Nanobody variants against a Gp84-like domain-containing protein

The target is a Gp84-like domain-containing protein from an unclassified Fromanvirus; the sequence shown may be one domain of it.

Target sequence: MYQLTLTKHHDPDGTLVVTGDSITKLLEAMNEAADRHGYYTTWIEPRSHGNIFRLDDDTEPVGAWEVSKL
Starting nanobody, numbered sequentially along the chain: QVQLQESGGGLVQAGGSLRLSCAASGNVFNIVLTGWYRQAPGKERELVASIMSLGITYYADSVKGRFTISRDNAKNTVYLQMNSLKPEDTAVYYCAAIARLDGFIPGVLVPTKKYWGQGTQVTVSS

Every structure here, and every call that a change raised, lowered or preserved binding, was computed and not measured.

The first variant combined three mutations: Ile56 to Met in CDR2, and Phe104 to Tyr and Val110 to Gln in CDR3. In the starting nanobody, Ile56 packed against the target's His49 and Ala64, Phe104 lay on Thr19 and Leu70, and Val110 both packed on Val17 and paired with it backbone to backbone. Next to the starting design, the triple variant was predicted to bind the target better, and all three mutations were carried forward. Met56 now also reached Ile44, Gly50 and Glu66, and its backbone hydrogen-bonded to Glu66. Tyr104 added Met1 to its contacts, while Gln110 kept those of Val110. The long, flexible methionine probably covers this patch more fully than isoleucine, but the three mutations were not separated.

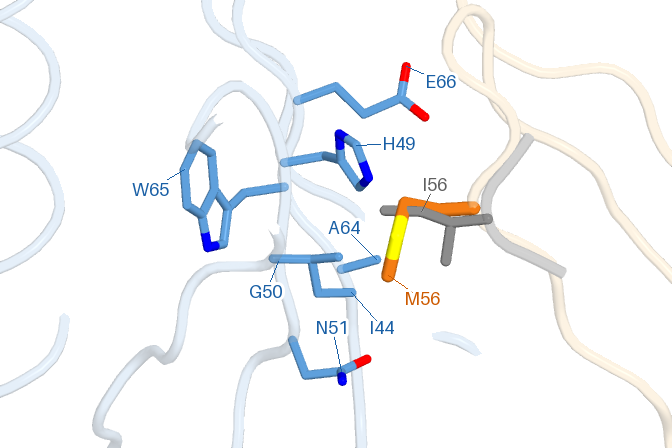
Ile56 to Met, with the old side chain in gray, the new one in orange and target residues in blue, including Ile44, His49, Ala64 and Glu66. Here and below, any dashes link polar atoms that lie close in one sampled model; the discussion ignores those that don't recur across predictions.

The second variant changed the same CDR2 position again, Met56 to Tyr. Met56 in the current lead packed on Ile44, His49, Gly50, Ala64 and Glu66, and its backbone hydrogen-bonded to Glu66. Met56 to Tyr was predicted to be strongly unfavorable for binding, so methionine stayed. Tyr56 still packed on Ile44, His49 and Ala64 and gained a hydrogen bond to Asn51, but its contacts with Gly50 and Glu66 were gone, as was the neighboring Gly55 backbone bond to Glu66. A bulky, rigid ring likely fits this spot less well than a flexible chain.

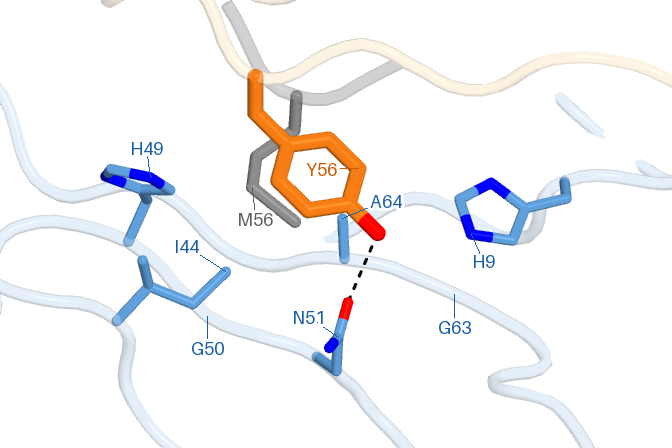
Met56 to Tyr, shown with target residues Ile44, His49, Asn51 and Ala64.

The next variant carried three CDR3 mutations: Tyr104 to Asn, Pro106 to Ser and Lys114 to Tyr. Tyr104 packed on the target's Met1, Thr19 and Leu70, Pro106 on Met1, and Lys114 on Asp13, with which it also formed a salt bridge. Now, when it came to this trio, predicted binding to the target got much worse, and the lead was unchanged. Asn104 held no steady contact, Ser106 only grazed Thr19, and Tyr114 packed on Pro12 and Asp13. Tyrosine carries no charge to answer Asp13, which may be part of the loss, though the three mutations cannot be told apart here.

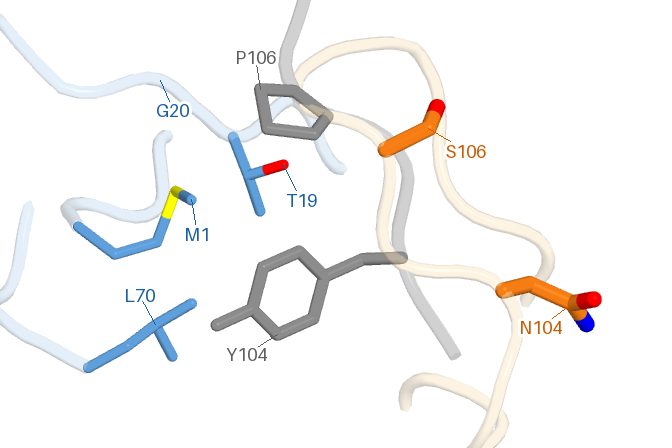
Tyr104 to Asn and Pro106 to Ser, shown with target residues Met1, Thr19 and Leu70.

Another variant joined two CDR2 mutations, Met52 to Phe and Met56 to Ala, to Arg100 to His in CDR3. Met52 packed on Thr5, Thr7, Ala64, Trp65 and Glu66, Met56 covered the patch from Ile44 to Glu66, and Arg100 hydrogen-bonded to Gln3. My guess, from the predictions, is that this combination weakens binding severely; the lead stood. The model gave no placement reliable enough to read new contacts from. Alanine is probably too short to replace the broad coverage of Met56, but the other two mutations may have contributed.

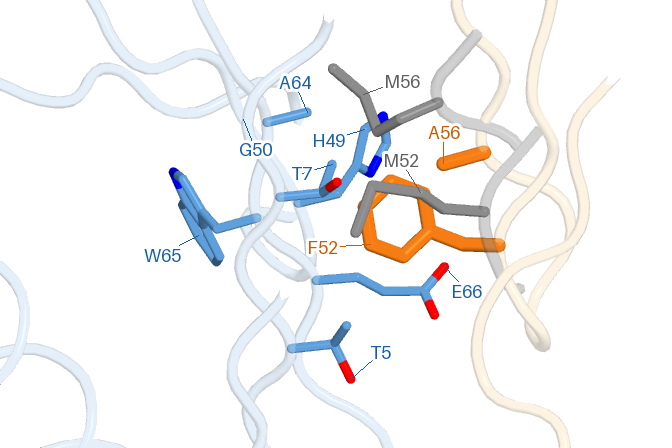
Met52 to Phe and Met56 to Ala, shown with target residues Thr5, Thr7, His49, Ala64 and Glu66.

Tyr104 to Asn was then made alone. In the lead, Tyr104 packed on the target's Met1, Thr19 and Leu70. In terms of binding, Tyr104 to Asn was predicted to be neither a gain nor a loss relative to the current lead, and tyrosine was kept. Asn104 gave up Met1 and Leu70 but packed on Thr19 and hydrogen-bonded to it. That polar contact may offset the lost aromatic packing. It also suggests that Asn104 was not enough, by itself, to explain the large drop in the earlier triple variant.

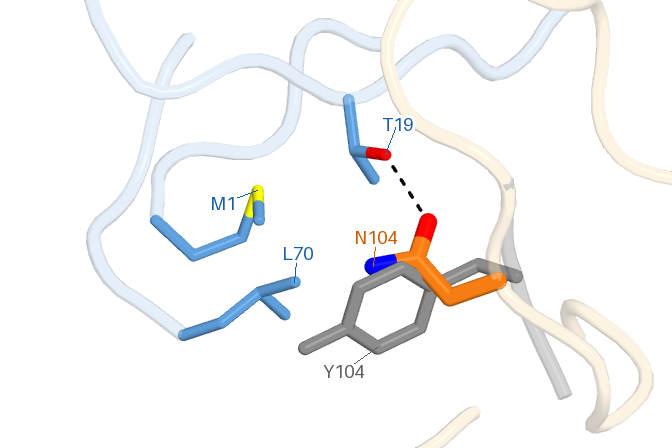
Tyr104 to Asn, shown with target residues Met1, Thr19 and Leu70.

The following variant paired Leu33 to Tyr in CDR1 with Gly107 to Ile in CDR3. Leu33 packed on the target's Thr7, and Gly107 made a backbone-to-backbone hydrogen bond with Thr19. If both mutations are made, binding to the target is predicted to be much poorer, so neither was kept. Tyr33 shifted to Pro12, while Ile107 kept the backbone bond and added packing on Gly20. Further hydrogen bonds even appeared nearby, so the contacts do not explain the result. One possibility is that a bulky side chain is poorly tolerated where glycine had none.

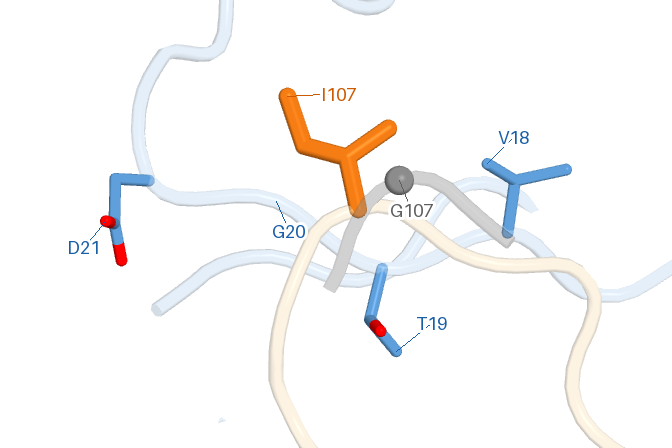
Gly107 to Ile, shown with target residues Val18, Thr19, Gly20 and Asp21.

Gly55 to His and Tyr58 to Arg, both in CDR2, were next combined with Val108 to Trp in CDR3. The backbone of Gly55 hydrogen-bonded to the target's Glu66, Tyr58 packed on His9 and His10 and hydrogen-bonded to His10, and Val108 made only light contact with Val17, Val18 and Thr19. Next to the current lead, this variant was predicted to bind the target far worse, and it was set aside. Its pose was too uncertain to interpret. Arginine removes the aromatic ring that had faced the two histidines, a plausible but unproven part of the loss.

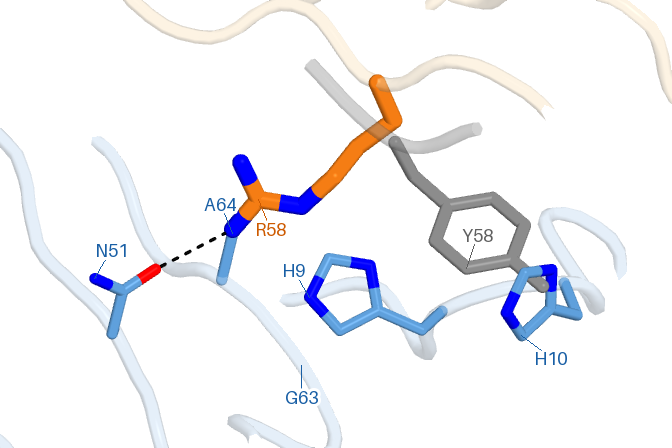
Tyr58 to Arg, shown with target residues His9, His10, Asn51 and Ala64.

A single CDR3 mutation, Lys114 to Glu, came next. Lys114 packed on the target's Asp13 and formed a salt bridge with it. Lys114 to Glu was predicted to be highly unfavorable for binding, and lysine stayed in the lead. No dependable pose emerged, but the likely reason is simple: glutamate places a negative charge near the negative Asp13, replacing attraction with repulsion. Since nothing else was changed, the predicted loss belongs to this mutation.

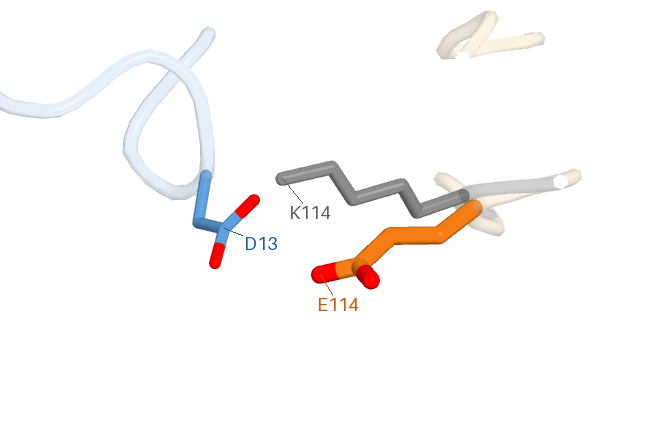
Lys114 to Glu, with the variant laid onto the earlier design's pose, shown with target residue Asp13.

The next variant held Leu33 to Asn in CDR1 and Gly55 to Arg in CDR2. Leu33 packed on the target's Thr7, and Gly55 offered its backbone hydrogen bond to Glu66. Now, when it came to this pair, predicted binding to the target got worse, and the lead was retained. Asn33 made only faint contact with Thr7 and Pro12. Arg55 kept the backbone bond and added packing on His49. The weakened contact at position 33 may matter, since asparagine is smaller and more polar than tyrosine and less greasy than leucine, but the pair was not split.

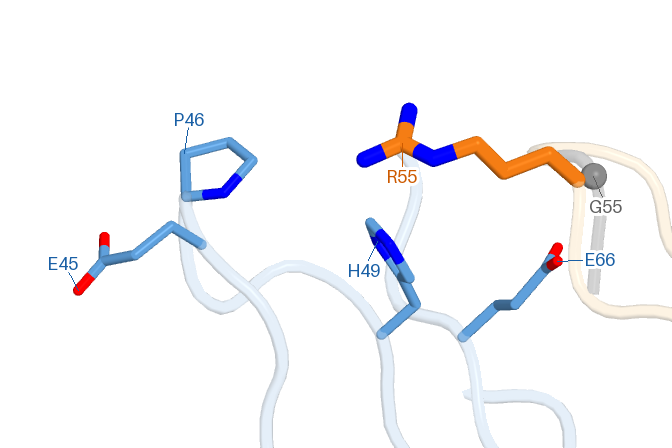
Gly55 to Arg, shown with target residues Glu45, Pro46, His49 and Glu66.

Three loops were altered together in the variant with Val32 to Phe (CDR1), Tyr58 to Pro (CDR2) and Arg100 to Asn (CDR3). Val32 packed on the target's Thr5 and Val17, Tyr58 on His9 and His10 with a hydrogen bond to His10, and Arg100 hydrogen-bonded to Gln3. My guess, again from the predictions, is that the trio weakens binding greatly; the lead was left as it was. The modelled placement was not trustworthy enough to describe. Asparagine is much shorter than arginine and may not reach Gln3, but any of the three could be responsible.

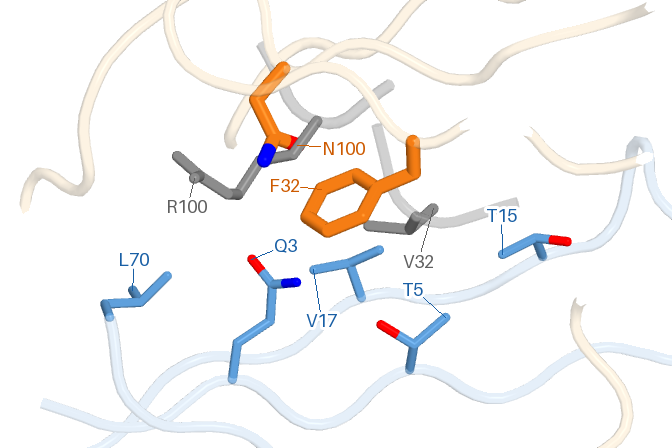
Val32 to Phe and Arg100 to Asn, with the variant laid onto the earlier design's pose, shown with target residues Gln3, Thr5 and Val17.

Another triple variant had Ser53 to Asp and Tyr58 to Arg in CDR2, and Lys114 to Arg in CDR3. The Ser53 backbone hydrogen-bonded to the target's Glu66, Tyr58 met His9 and His10, and Lys114 held its salt bridge with Asp13. In terms of binding, this set was predicted to be a large step backward from the current lead, and none of it was adopted. The new contacts could not be resolved. Asp53 brings a negative charge close to Glu66, which probably hurts. Arg114 keeps the positive charge, so charge at that position is not an obvious culprit.

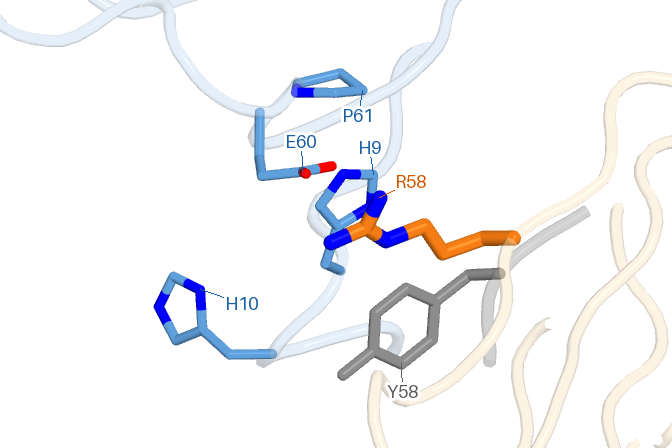
Tyr58 to Arg, shown with target residues His9, His10, Glu60 and Pro61.

Three CDR3 positions changed next: Gly107 to Val, Gln110 to Ile and Thr112 to Phe. Gly107 and Gln110 paired backbone to backbone with the target's Thr19 and Val17, respectively, and both Gln110 and Thr112 packed on Val17. If these mutations are made together, binding to the target is predicted to be far poorer, and the lead did not change. The model was too unsure of the complex to show what replaced those contacts. Extra bulk at 107 and 112, beside a stretch held by backbone pairing, may be hard to accommodate.

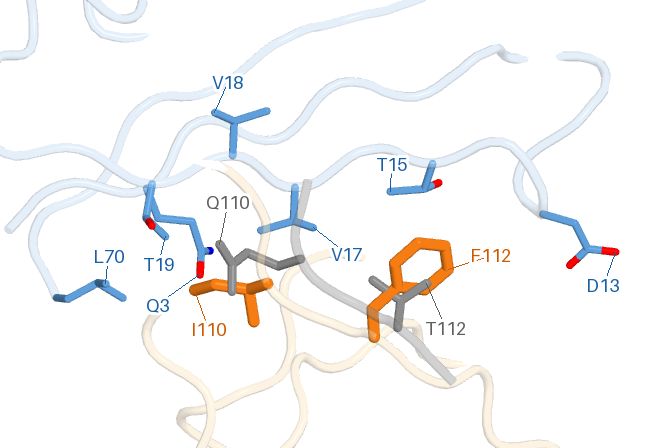
Gln110 to Ile and Thr112 to Phe, shown with target residues Thr15, Val17, Val18 and Thr19.

The next variant altered three CDR2 residues: Ser53 to Lys, Leu54 to His and Met56 to Leu. The backbones of all three hydrogen-bonded to the target's Glu66; Leu54 also packed on Ser48 and Glu66, and Met56 spanned Ile44 to Glu66. Next to the current lead, this variant was predicted to bind the target much worse, and the three original residues remained. It gave no firm pose. A positive Lys53 should, on charge alone, have suited Glu66, so simple charge matching does not explain the loss, and the mutations cannot be ranked.

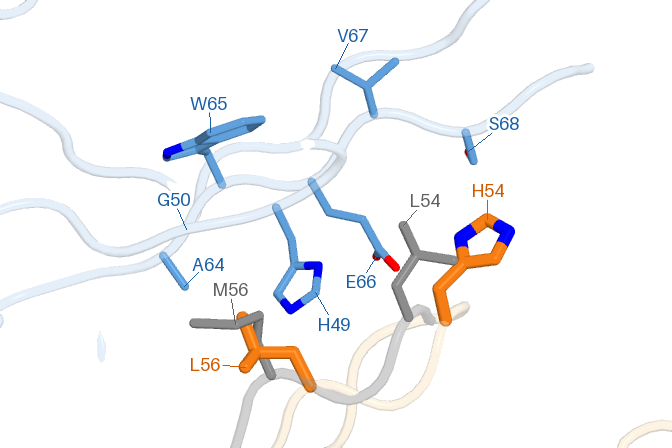
Met56 to Leu and Leu54 to His, shown with target residues His49, Ala64, Glu66 and Ser68.

Ile98 to Gln was a single mutation in CDR3. Ile98 packed on the target's Pro12 and Thr15. Ile98 to Gln was predicted to be favorable for binding, and Gln98 joined the lead. It packed on Pro12 alone, while nearby residues rearranged: Leu33 moved from Thr7 to Pro12, Arg100 packed on Val17, and Leu109 touched Val18. Some other contacts with Val17 were lost. The contacts do not clearly account for the gain; a polar side chain may simply suit this loop better than a greasy one.

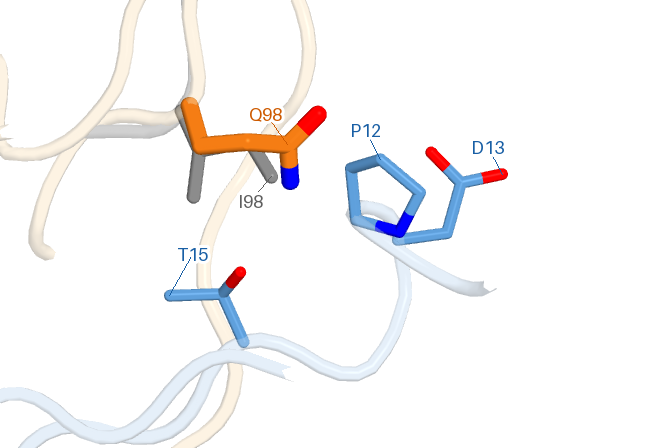
Ile98 to Gln, shown with target residues Pro12, Asp13 and Thr15.

Two mutations to glycine followed: Met56 to Gly in CDR2 and Thr112 to Gly in CDR3. Met56 covered Ile44, His49, Gly50, Ala64 and Glu66, while Thr112 now packed on the target's Thr15 and hydrogen-bonded through its side chain to that residue's backbone. Now, when it came to this pair, predicted binding to the target got far worse, and the lead was kept. The complex could not be modelled with confidence. Glycine has no side chain with which to replace either set of contacts, a likely reason for the drop, though each mutation's share is unknown.

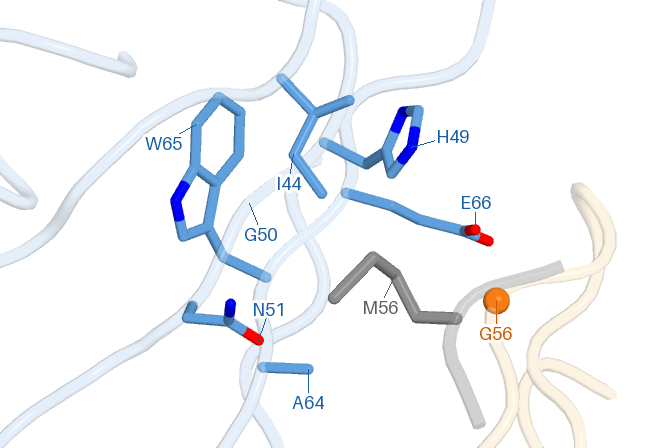
Met56 to Gly, shown with target residues Ile44, His49, Gly50, Ala64 and Glu66.

The next variant joined Leu33 to Thr in CDR1 with Arg100 to Ile and Pro106 to Leu in CDR3. Leu33 packed on the target's Pro12, Arg100 hydrogen-bonded to Gln3 and packed on Val17, and Pro106 touched Met1. My guess from the modelling is that this set weakens binding heavily, and the lead was not replaced. Thr33 had no lasting contact, Ile100 kept only Val17, and Leu106 still met Met1. Thr112 also let go of Thr15. Isoleucine cannot make the polar bond to Gln3, which may contribute, but the three mutations came together.

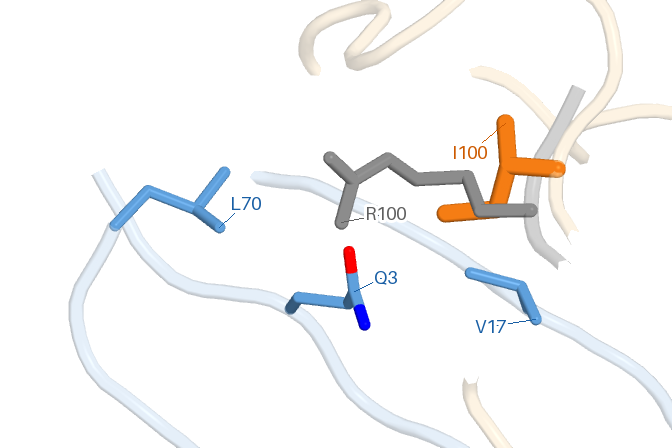
Arg100 to Ile, shown with target residues Gln3, Val17 and Leu70.

Ser53 to Leu in CDR2 was then combined with Leu109 to Phe in CDR3. The Ser53 backbone hydrogen-bonded to the target's Glu66, and Leu109 packed on Leu16 and Val18. In terms of binding, the pair was predicted to be an improvement over the current lead, and both mutations were carried forward. Leu53 kept the backbone bond. Phe109 held Leu16 and Val18 and extended to Leu6, Ala29 and Ala33. The larger aromatic ring probably fills more of this greasy pocket, but Leu53 was never tested apart from it.

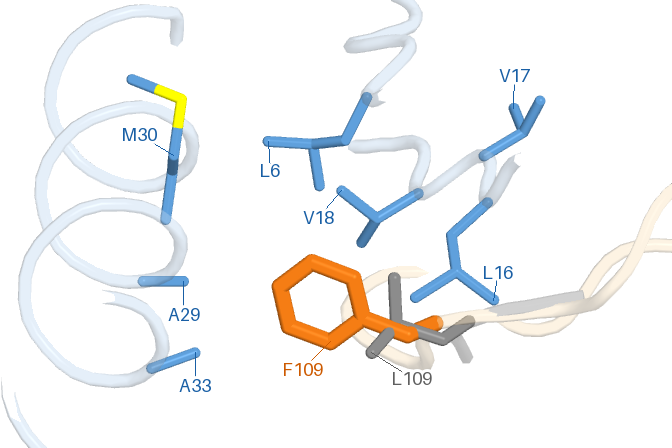
Leu109 to Phe, shown with target residues Leu6, Leu16, Val18, Ala29 and Ala33.

The next variant returned two CDR3 positions to their starting residues: Gln98 to Ile and Gln110 to Val. Gln98 now hydrogen-bonded through its side chain to the backbone of the target's Pro12, and Gln110 paired backbone to backbone with Val17. If both mutations are made, binding to the target is predicted to be poorer, so both glutamines stayed. Ile98 packed on Pro12 and Thr15, and Val110 kept its pairing and packed on Val17. However, Phe109 lost Leu6, Ala29 and Ala33. Isoleucine cannot replace the polar bond of Gln98, which may explain part of the loss.

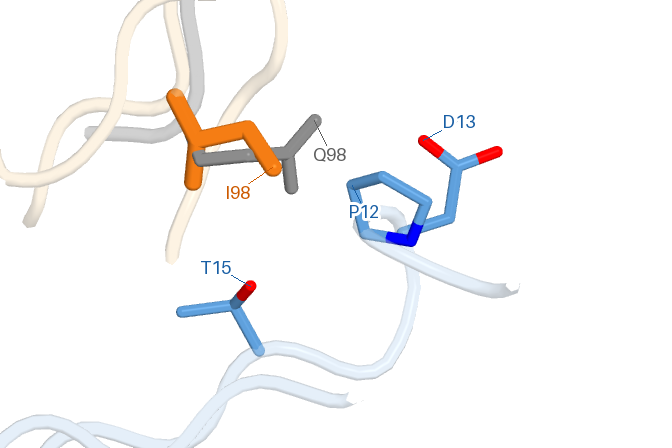
Gln98 to Ile, shown with target residues Pro12, Asp13 and Thr15.

Another variant combined Met52 to Phe and Gly55 to Ala in CDR2 with Tyr104 to Leu in CDR3. Met52 packed on the target's Thr5, Thr7, Ala64, Trp65 and Glu66, the Gly55 backbone hydrogen-bonded to Glu66, and Tyr104 lay on Thr19. Next to the current lead, this variant was predicted to bind the target worse, and it was not adopted. Phe52 and Leu104 kept the contacts of the residues they replaced, and Ala55 added His49. Small shifts nearby, including loss of Met56 packing on Glu66, offer only a partial explanation.

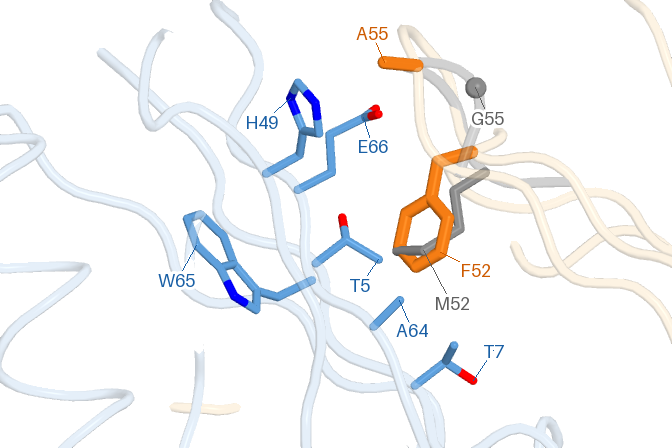
Met52 to Phe and Gly55 to Ala, shown with target residues Thr5, Thr7, His49, Ala64 and Glu66.

The overall best design was therefore the lead carrying Leu53, Met56, Gln98, Tyr104, Phe109 and Gln110. It was predicted to bind far better than the starting nanobody, with a confidently modelled interface.

Best design: QVQLQESGGGLVQAGGSLRLSCAASGNVFNIVLTGWYRQAPGKERELVASIMLLGMTYYADSVKGRFTISRDNAKNTVYLQMNSLKPEDTAVYYCAAQARLDGYIPGVFQPTKKYWGQGTQVTVSS

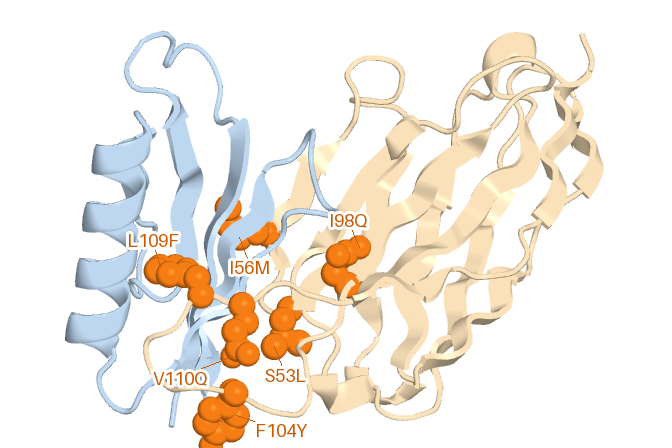
The whole final complex, with the target in pale blue, the binder in pale orange and the side chains that differ from the start as orange spheres.

What this target appears to want is a greasy CDR2, a CDR3 that pairs along its strand, and a few well-placed polar contacts. In CDR2, the predictions favor Met56 over the target's Ile44, His49 and Ala64. Tyrosine there was much worse on its own, while alanine, leucine and glycine lost only in combinations. Met52 and Leu54 add greasy packing, and the backbones of residues 53 to 56 hold Glu66. An acidic residue at 53 looks risky, though it was tried only alongside other mutations.

In CDR3, Phe109 suits the pocket formed by Leu6, Leu16, Val18, Ala29 and Ala33, with the caution that it arrived together with Leu53. Gly107 and Gln110 support backbone pairing with Thr19 and Val17; bulky replacements at 107 lost both times, always in company. Gln98 is favored over isoleucine by a single-mutation test. Position 104 is more forgiving, since asparagine matched tyrosine there.

Charge matters most clearly at Lys114, which faces Asp13: the predictions favor a positive side chain and strongly disfavor glutamate. Arginine remains unresolved because it was never tested alone. Keeping Arg100 for Gln3, Tyr58 for the His9 and His10 region, and Leu33 near Pro12 is also the safer course, as every variant that replaced them lost, though always with other mutations present. More contacts did not always mean better predicted binding, so testing these positions one at a time would teach the most.